A protein surface that mixes lysines with exposed hydrophobic side chains sets a binder two tasks at once: covering the nonpolar patches and accommodating the flexible positive charges around them. Here that surface belonged to a YbaK/aminoacyl-tRNA synthetase-associated domain-containing protein from a Candidatus Bathyarchaeota archaeon.

Target sequence: MNGLDKVEKFIKDYNVEGEFLRLDRYTKSSNDASKAVGIPKNHIVKTIIVIGSDNKPYAILLPGDKKINYDKLKKILKVRDVKLASFEVVKNTTGLEPGEVSPFTEEIKGLTCILDSSVTGKDIIVVGGGSHYTLIRTKTSEIIRTLKPIIAEISK

Starting 65-residue minibinder: MEKLKEKLTKSVSADFKENHLKKEESVFRHIFMEAIEDLEDEGIKVSEADEKKLFKEVKKEVFSQ

Predicted structure:
Amino acid sequence: MNGLDKVEKFIKDYNVEGEFLRLDRYTKSSNDASKAVGIPKNHIVKTIIVIGSDNKPYAILLPGDKKINYDKLKKILKVRDVKLASFEVVKNTTGLEPGEVSPFTEEIKGLTCILDSSVTGKDIIVVGGGSHYTLIRTKTSEIIRTLKPIIAEISK
Amino acid sequence: MEKLKEKLTKSVSADFKENHLKKEESVFRHIFMEAIEDLEDEGIKVSEADEKKLFKEVKKEVFSQ
């Protein structure tokens, strides 16, 4: 099952309110996504996979214009150290490549998810859609409803 | 190119120190790509070929510190 199939199945299974945005060009970054769909970078919500020193994967969701605050994240996760997952670990954990990751998959739902608190102030957001050519316009409330993330200030 | 390398090395090194990050490839890759996006925000576009070259050179510099 490819990334698009995983996302489409999740959206159907959980009745996610959202719109697939199909792009005519490859996207690999929040800047690319922002330009492709004509929305501010801070309404792009990226999904980053990290590995804690407890050897567990976590999904970190934060705005495209922000960066992970590792000191805050370590405290929220109650771990001594955090590192970004390698491409291989992302693929093995999510079935997707780093630039394709969507929060709307069973694999992400199965992780402990952290949502940066700055996202809760946004109604409409855009997330990865399961391929380098697909995004999803949705609501922050759909992320919260389906993933039930820990909401915390983990960005800088 | 040499000015870009120096700018990226300085930025990435500062992030590693500020956030107390371990010098590991996966962490470096993420931090480096964030620095590339910062350049794009400033209006500086880096080709994929230059990005690959800068990745290798900046990593060598940052990890030697």

All structures and binding effects described here came from computation, and none was measured. Each trial made one swap in the best design so far.

## Trial 1: V27A

Binder V27, in helix 2, only grazed target L84. With alanine there, the modelled interaction became much stronger, and the swap was kept. A27 still only grazed L84, but binder S26 now met target S86, while binder E37 lost its salt bridge to target K41. The smaller side chain may have let the helix settle better, and alanine also favors helices more than valine does.

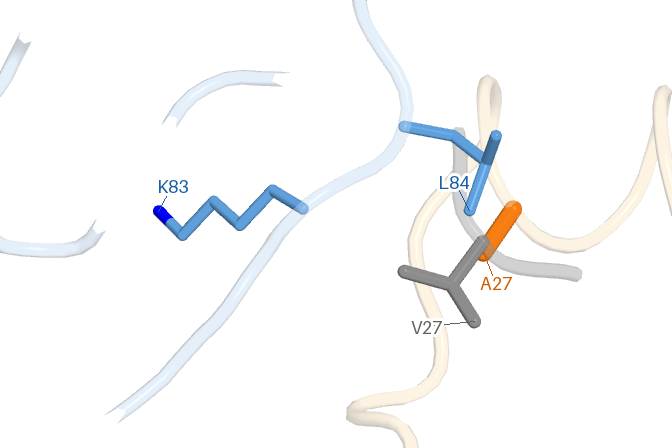
V27A beside target K83 and L84, with the old side chain gray, the new one orange and target residues blue. Here and below, any dashes link polar atoms that lie close in one sampled model; a bond that most other predictions lack is treated as absent in the text.

## Trial 2: E51R

In helix 3, binder E51 formed a salt bridge with target K28. Arginine weakened the modelled interaction greatly and was discarded. The binder could no longer be placed reliably, plausibly because a positive side chain now faced the lysine.

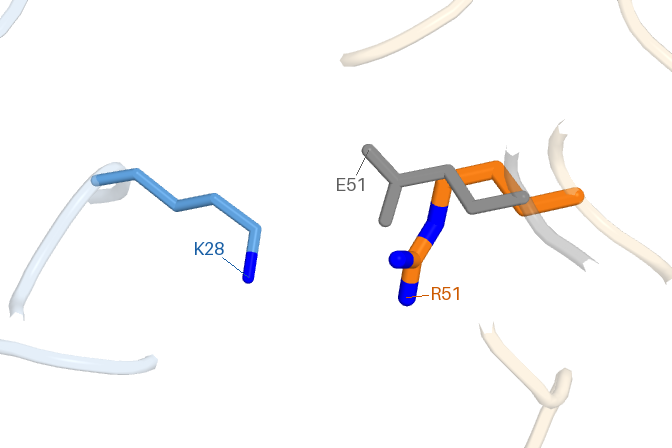
E51R with target K28.

## Trial 3: E48K

Binder E48, also in helix 3, had no lasting contact with the target. The modelled interaction was far weaker with lysine, so glutamate stayed. No dependable binding arrangement emerged. Direct contacts did not explain this, although added positive charge may be unwelcome near a lysine-rich surface.

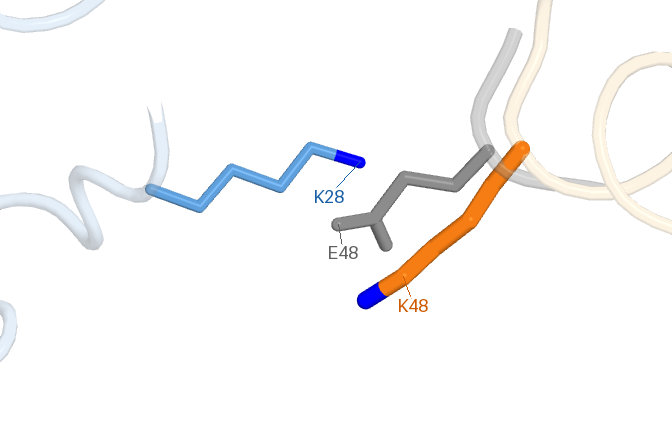
E48K with target K28.

## Trial 4: E37Q

From helix 2, binder E37 lay against target S29 and N31, hydrogen bonding to S29 and to the backbone of S30 and N31. Glutamine caused a large drop in predicted strength and was rejected. The binder's position became uncertain. Because the two side chains are similar in size, this polar site probably needed the charge or paired acceptor oxygens of a carboxylate.

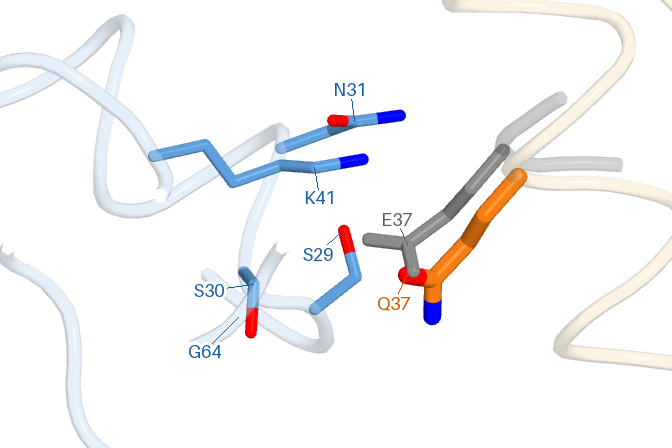
E37Q among target S29, S30, N31, K41 and G64.

## Trial 5: E34R

Binder E34, in helix 2, rested against target K67. Reversing its charge left the modelled interaction much weaker, and the swap was dropped. The variant had no well-defined placement, perhaps because arginine was repelled by the lysine that glutamate had complemented.

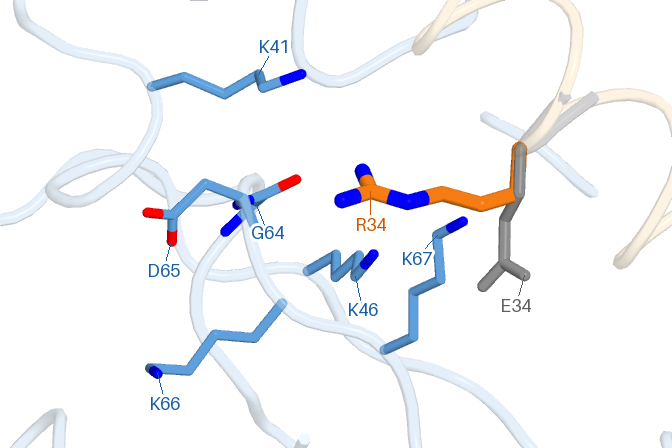
E34R laid onto the earlier design's pose, with target K41, K46, G64, D65, K66 and K67.

## Trial 6: I31F

Binder I31, in helix 2, made no consistent target contact. Phenylalanine strengthened the modelled interaction and joined V27A in the best design so far. The new ring met target Y70, and binder H20 gained a hydrogen bond to target D71. The longer aromatic side chain likely reached a surface that isoleucine could not.

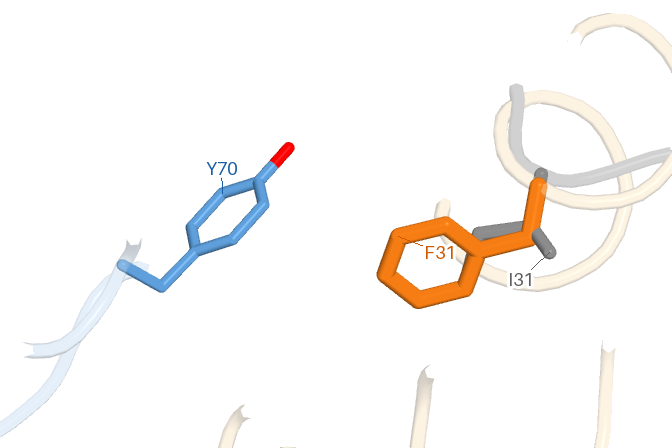
I31F with target Y70.

## Trial 7: N19S

In helix 1, binder N19 touched target Y70 and hydrogen bonded to its backbone and to target K156. The modelled interaction grew stronger with serine, which was carried forward. S19 stayed against Y70 and made a backbone hydrogen bond to target K74. Binder E18 gained a salt bridge to target K156 and binder L21 reached target V82, although binder H20 lost its bond to target D71. A shorter side chain may have allowed this whole segment to fit better.

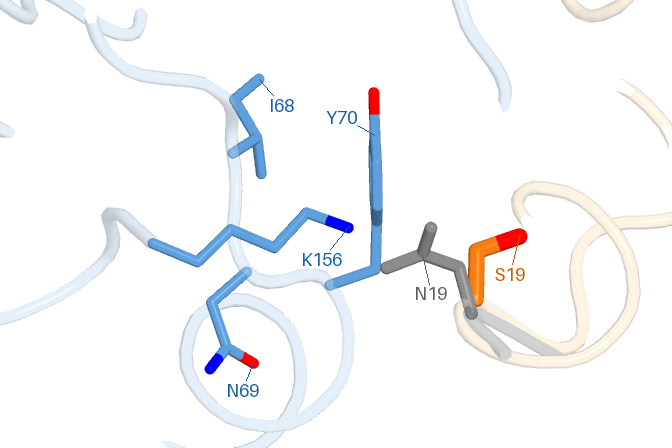
N19S among target I68, N69, Y70 and K156.

## Trial 8: S26F

Binder S26, in helix 2, sat against target L84 and S86 and hydrogen bonded to the L84 backbone. Phenylalanine gave a weaker modelled interaction and was set aside. F26 retained only the S86 contact, while binder E24 parted from target K83 and binder H30 from target I48. The ring lacked serine's hydroxyl, and its bulk probably displaced its neighbors.

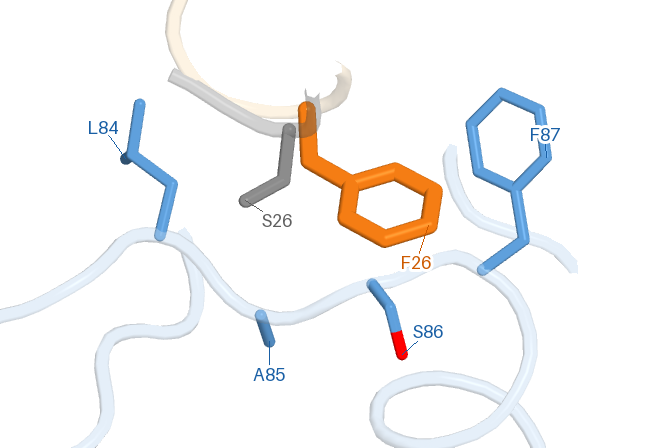
S26F beside target L84, A85, S86 and F87.

## Trial 9: F31W

Binder F31 lay against target Y70. When it became tryptophan, the modelled interaction weakened sharply, so phenylalanine remained. No trustworthy complex was predicted, suggesting that the space beside Y70 could not take the larger double ring.

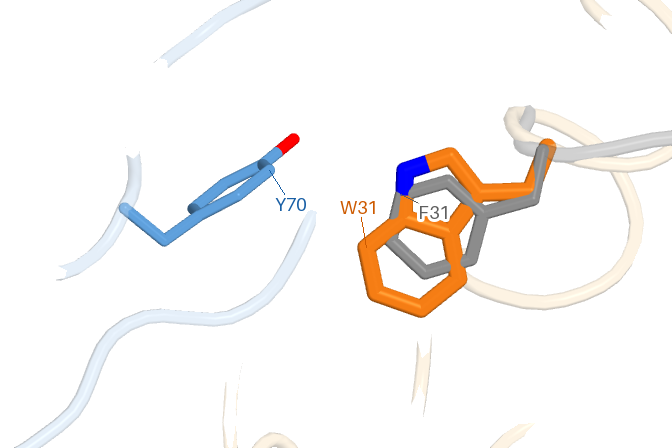
F31W with target Y70.

## Trial 10: L21F

Binder L21, in the loop between helices 1 and 2, nestled against target Y70 and V82. The modelled interaction was weaker with phenylalanine, and leucine was retained. F21 kept both contacts and added target K83 and L84, but binder S19 lost its hydrogen bond to target K74 and binder E24 its salt bridge to K83. Accommodating the ring apparently cost more in polar interactions than the extra surface repaid.

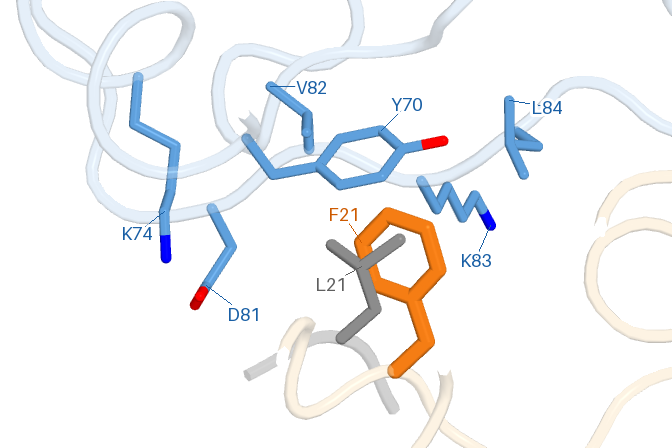
L21F among target Y70, K74, D81, V82, K83 and L84.

## Trial 11: L21Y

The same binder leucine, still touching target Y70 and V82, was next replaced by tyrosine. Predicted binding became far weaker, and the swap was not kept. The model left the binder's placement unresolved. Ring bulk may again have interfered, with the added burden of a hydroxyl in a nonpolar spot.

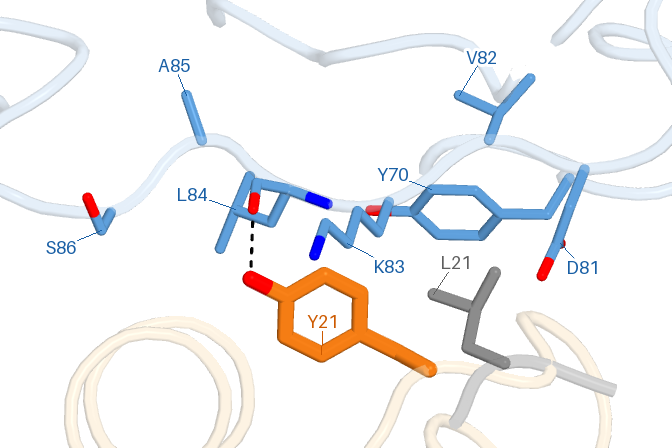
L21Y with target Y70 and the stretch from D81 to S86.

## Trial 12: F31I

This swap returned binder F31, the partner of target Y70, to its original isoleucine. The modelled interaction weakened, and F31 stayed. I31 had no persistent target contact. Binder L21 gained target L84, but binder S19 lost its bond to target K74 and binder E24 lay less closely against target K83. Phenylalanine thus seemed to offer enough reach without tryptophan's bulk.

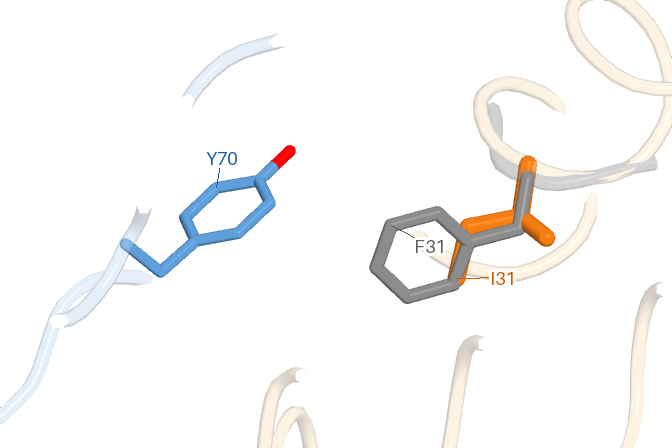
F31I with target Y70.

## Trial 13: D41M

Binder D41, in helix 2, formed a salt bridge with target K41. Methionine left the modelled interaction essentially unchanged and was not adopted. M41 leaned on target N31, while binder E37 regained its bridge to target K41, which may have offset the lost pairing.

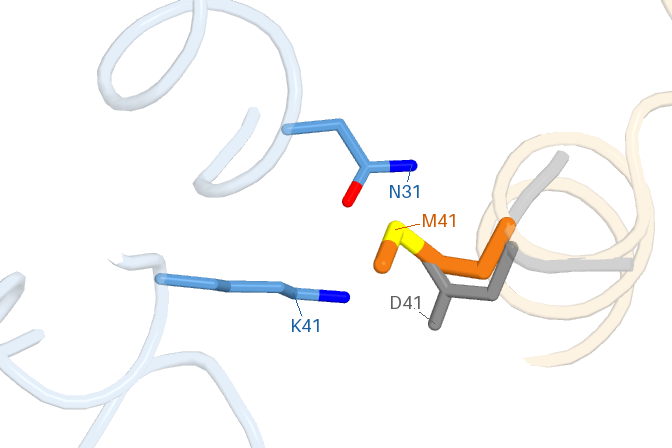
D41M with target N31 and K41.

## Trial 14: R29H

In helix 2, binder R29 lay alongside target F87. Predicted strength held about steady with histidine, and arginine remained. H29 touched the same ring, so this contact probably depended more on shared surface than on charge.

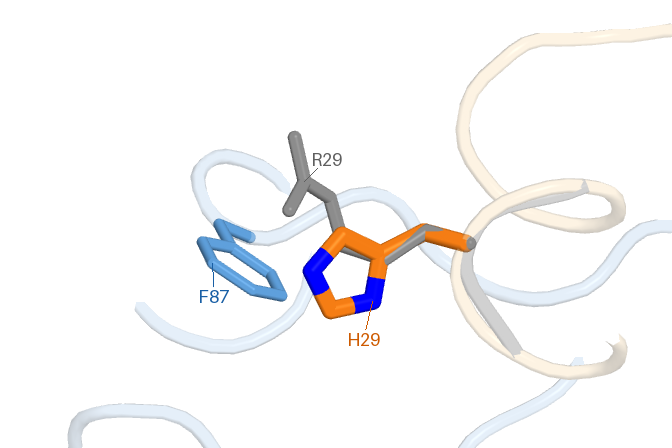
R29H with target F87.

## Trial 15: E24M

Binder E24, in the loop before helix 2, lay against target K83 and formed a salt bridge with it. Methionine made the modelled interaction much weaker and was discarded. No reliable binding mode remained, suggesting that a nonpolar chain could not stand in for the charge pair.

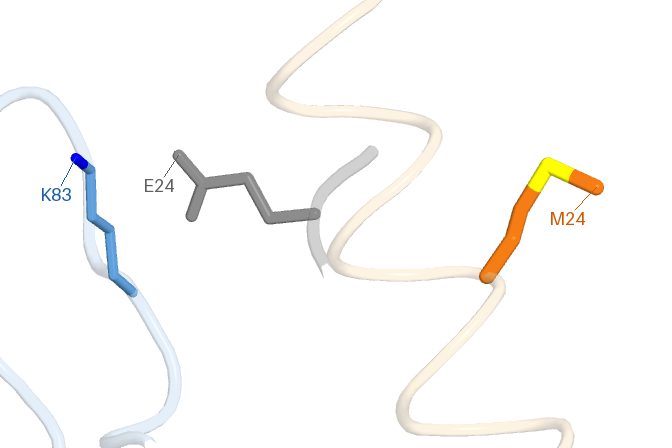
E24M laid onto the earlier design's pose, with target K83.

## Trial 16: E51A

By now, binder E51 only brushed target K28. Alanine made little difference to the modelled interaction and was not carried forward. A51 had no stable target contact. The glutamate therefore appeared dispensable here, and the earlier arginine result more likely reflected what arginine introduced than what it removed.

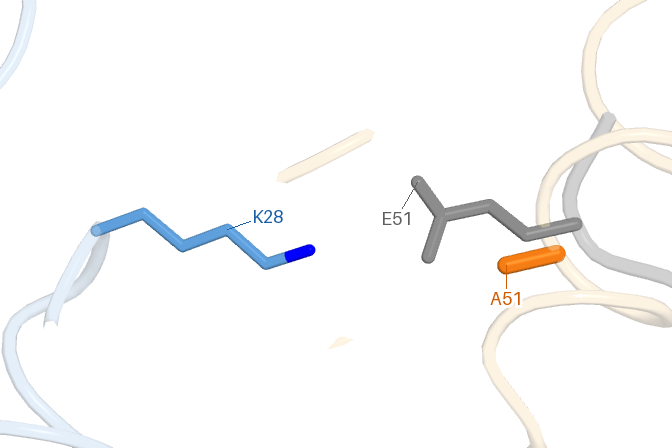
E51A with target K28.

## Trial 17: E24K

Binder E24, still paired with target K83, was changed to lysine. A large weakening of the modelled interaction followed, and glutamate stayed. K24 still touched K83, bringing two positive charges together. Repulsion likely contributed, but the methionine result suggested that losing the negative charge was already costly.

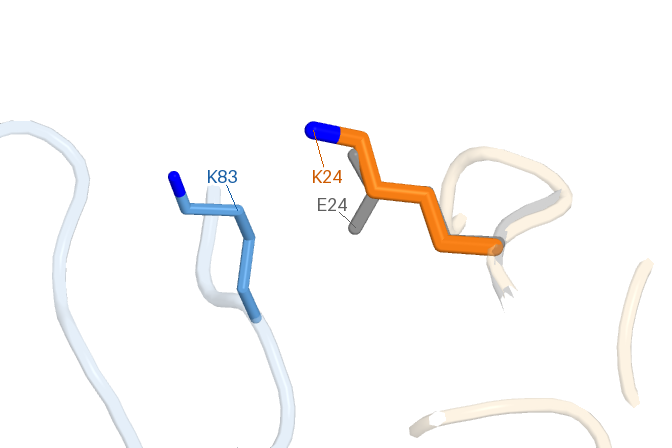
E24K with target K83.

## The final design and its interface

The best design overall carried V27A/I31F/N19S. Its modelled interaction was far stronger than that of the starting design, and its interface was predicted with confidence.

Final sequence: MEKLKEKLTKSVSADFKESHLKKEESAFRHFFMEAIEDLEDEGIKVSEADEKKLFKEVKKEVFSQ

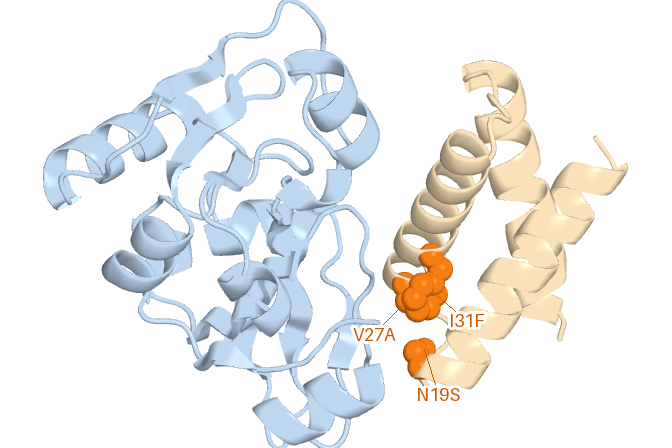
The final complex, with the target pale blue, the binder pale orange and the side chains changed by V27A/I31F/N19S as orange spheres.

The predictions favored closely sized side chains along the target patch formed by Y70, V82 and L84. On the binder, that meant phenylalanine at 31, leucine at 21, serine at 19 and 26, and alanine at 27. Aromatic rings at 21 or 26 and tryptophan at 31 were disfavored, even where a ring touched more of the target. Binder H30 also covered target I48 and L84, but was never varied.

Around that patch, the predictions favored binder glutamates at 24, facing target K83, at 34, beside target K67, and at 37, against target S29 to N31. Binder E18 and D38 supplied further salt bridges whose importance went untested, whereas binder positions 29, 41 and 51 tolerated histidine, methionine and alanine, respectively. Every swap from an acidic to a basic residue greatly weakened predicted binding, even without a steady contact. The favored binder therefore kept its key carboxylates, added no positive charge near the target's lysines, and filled the hydrophobic patch without crowding it.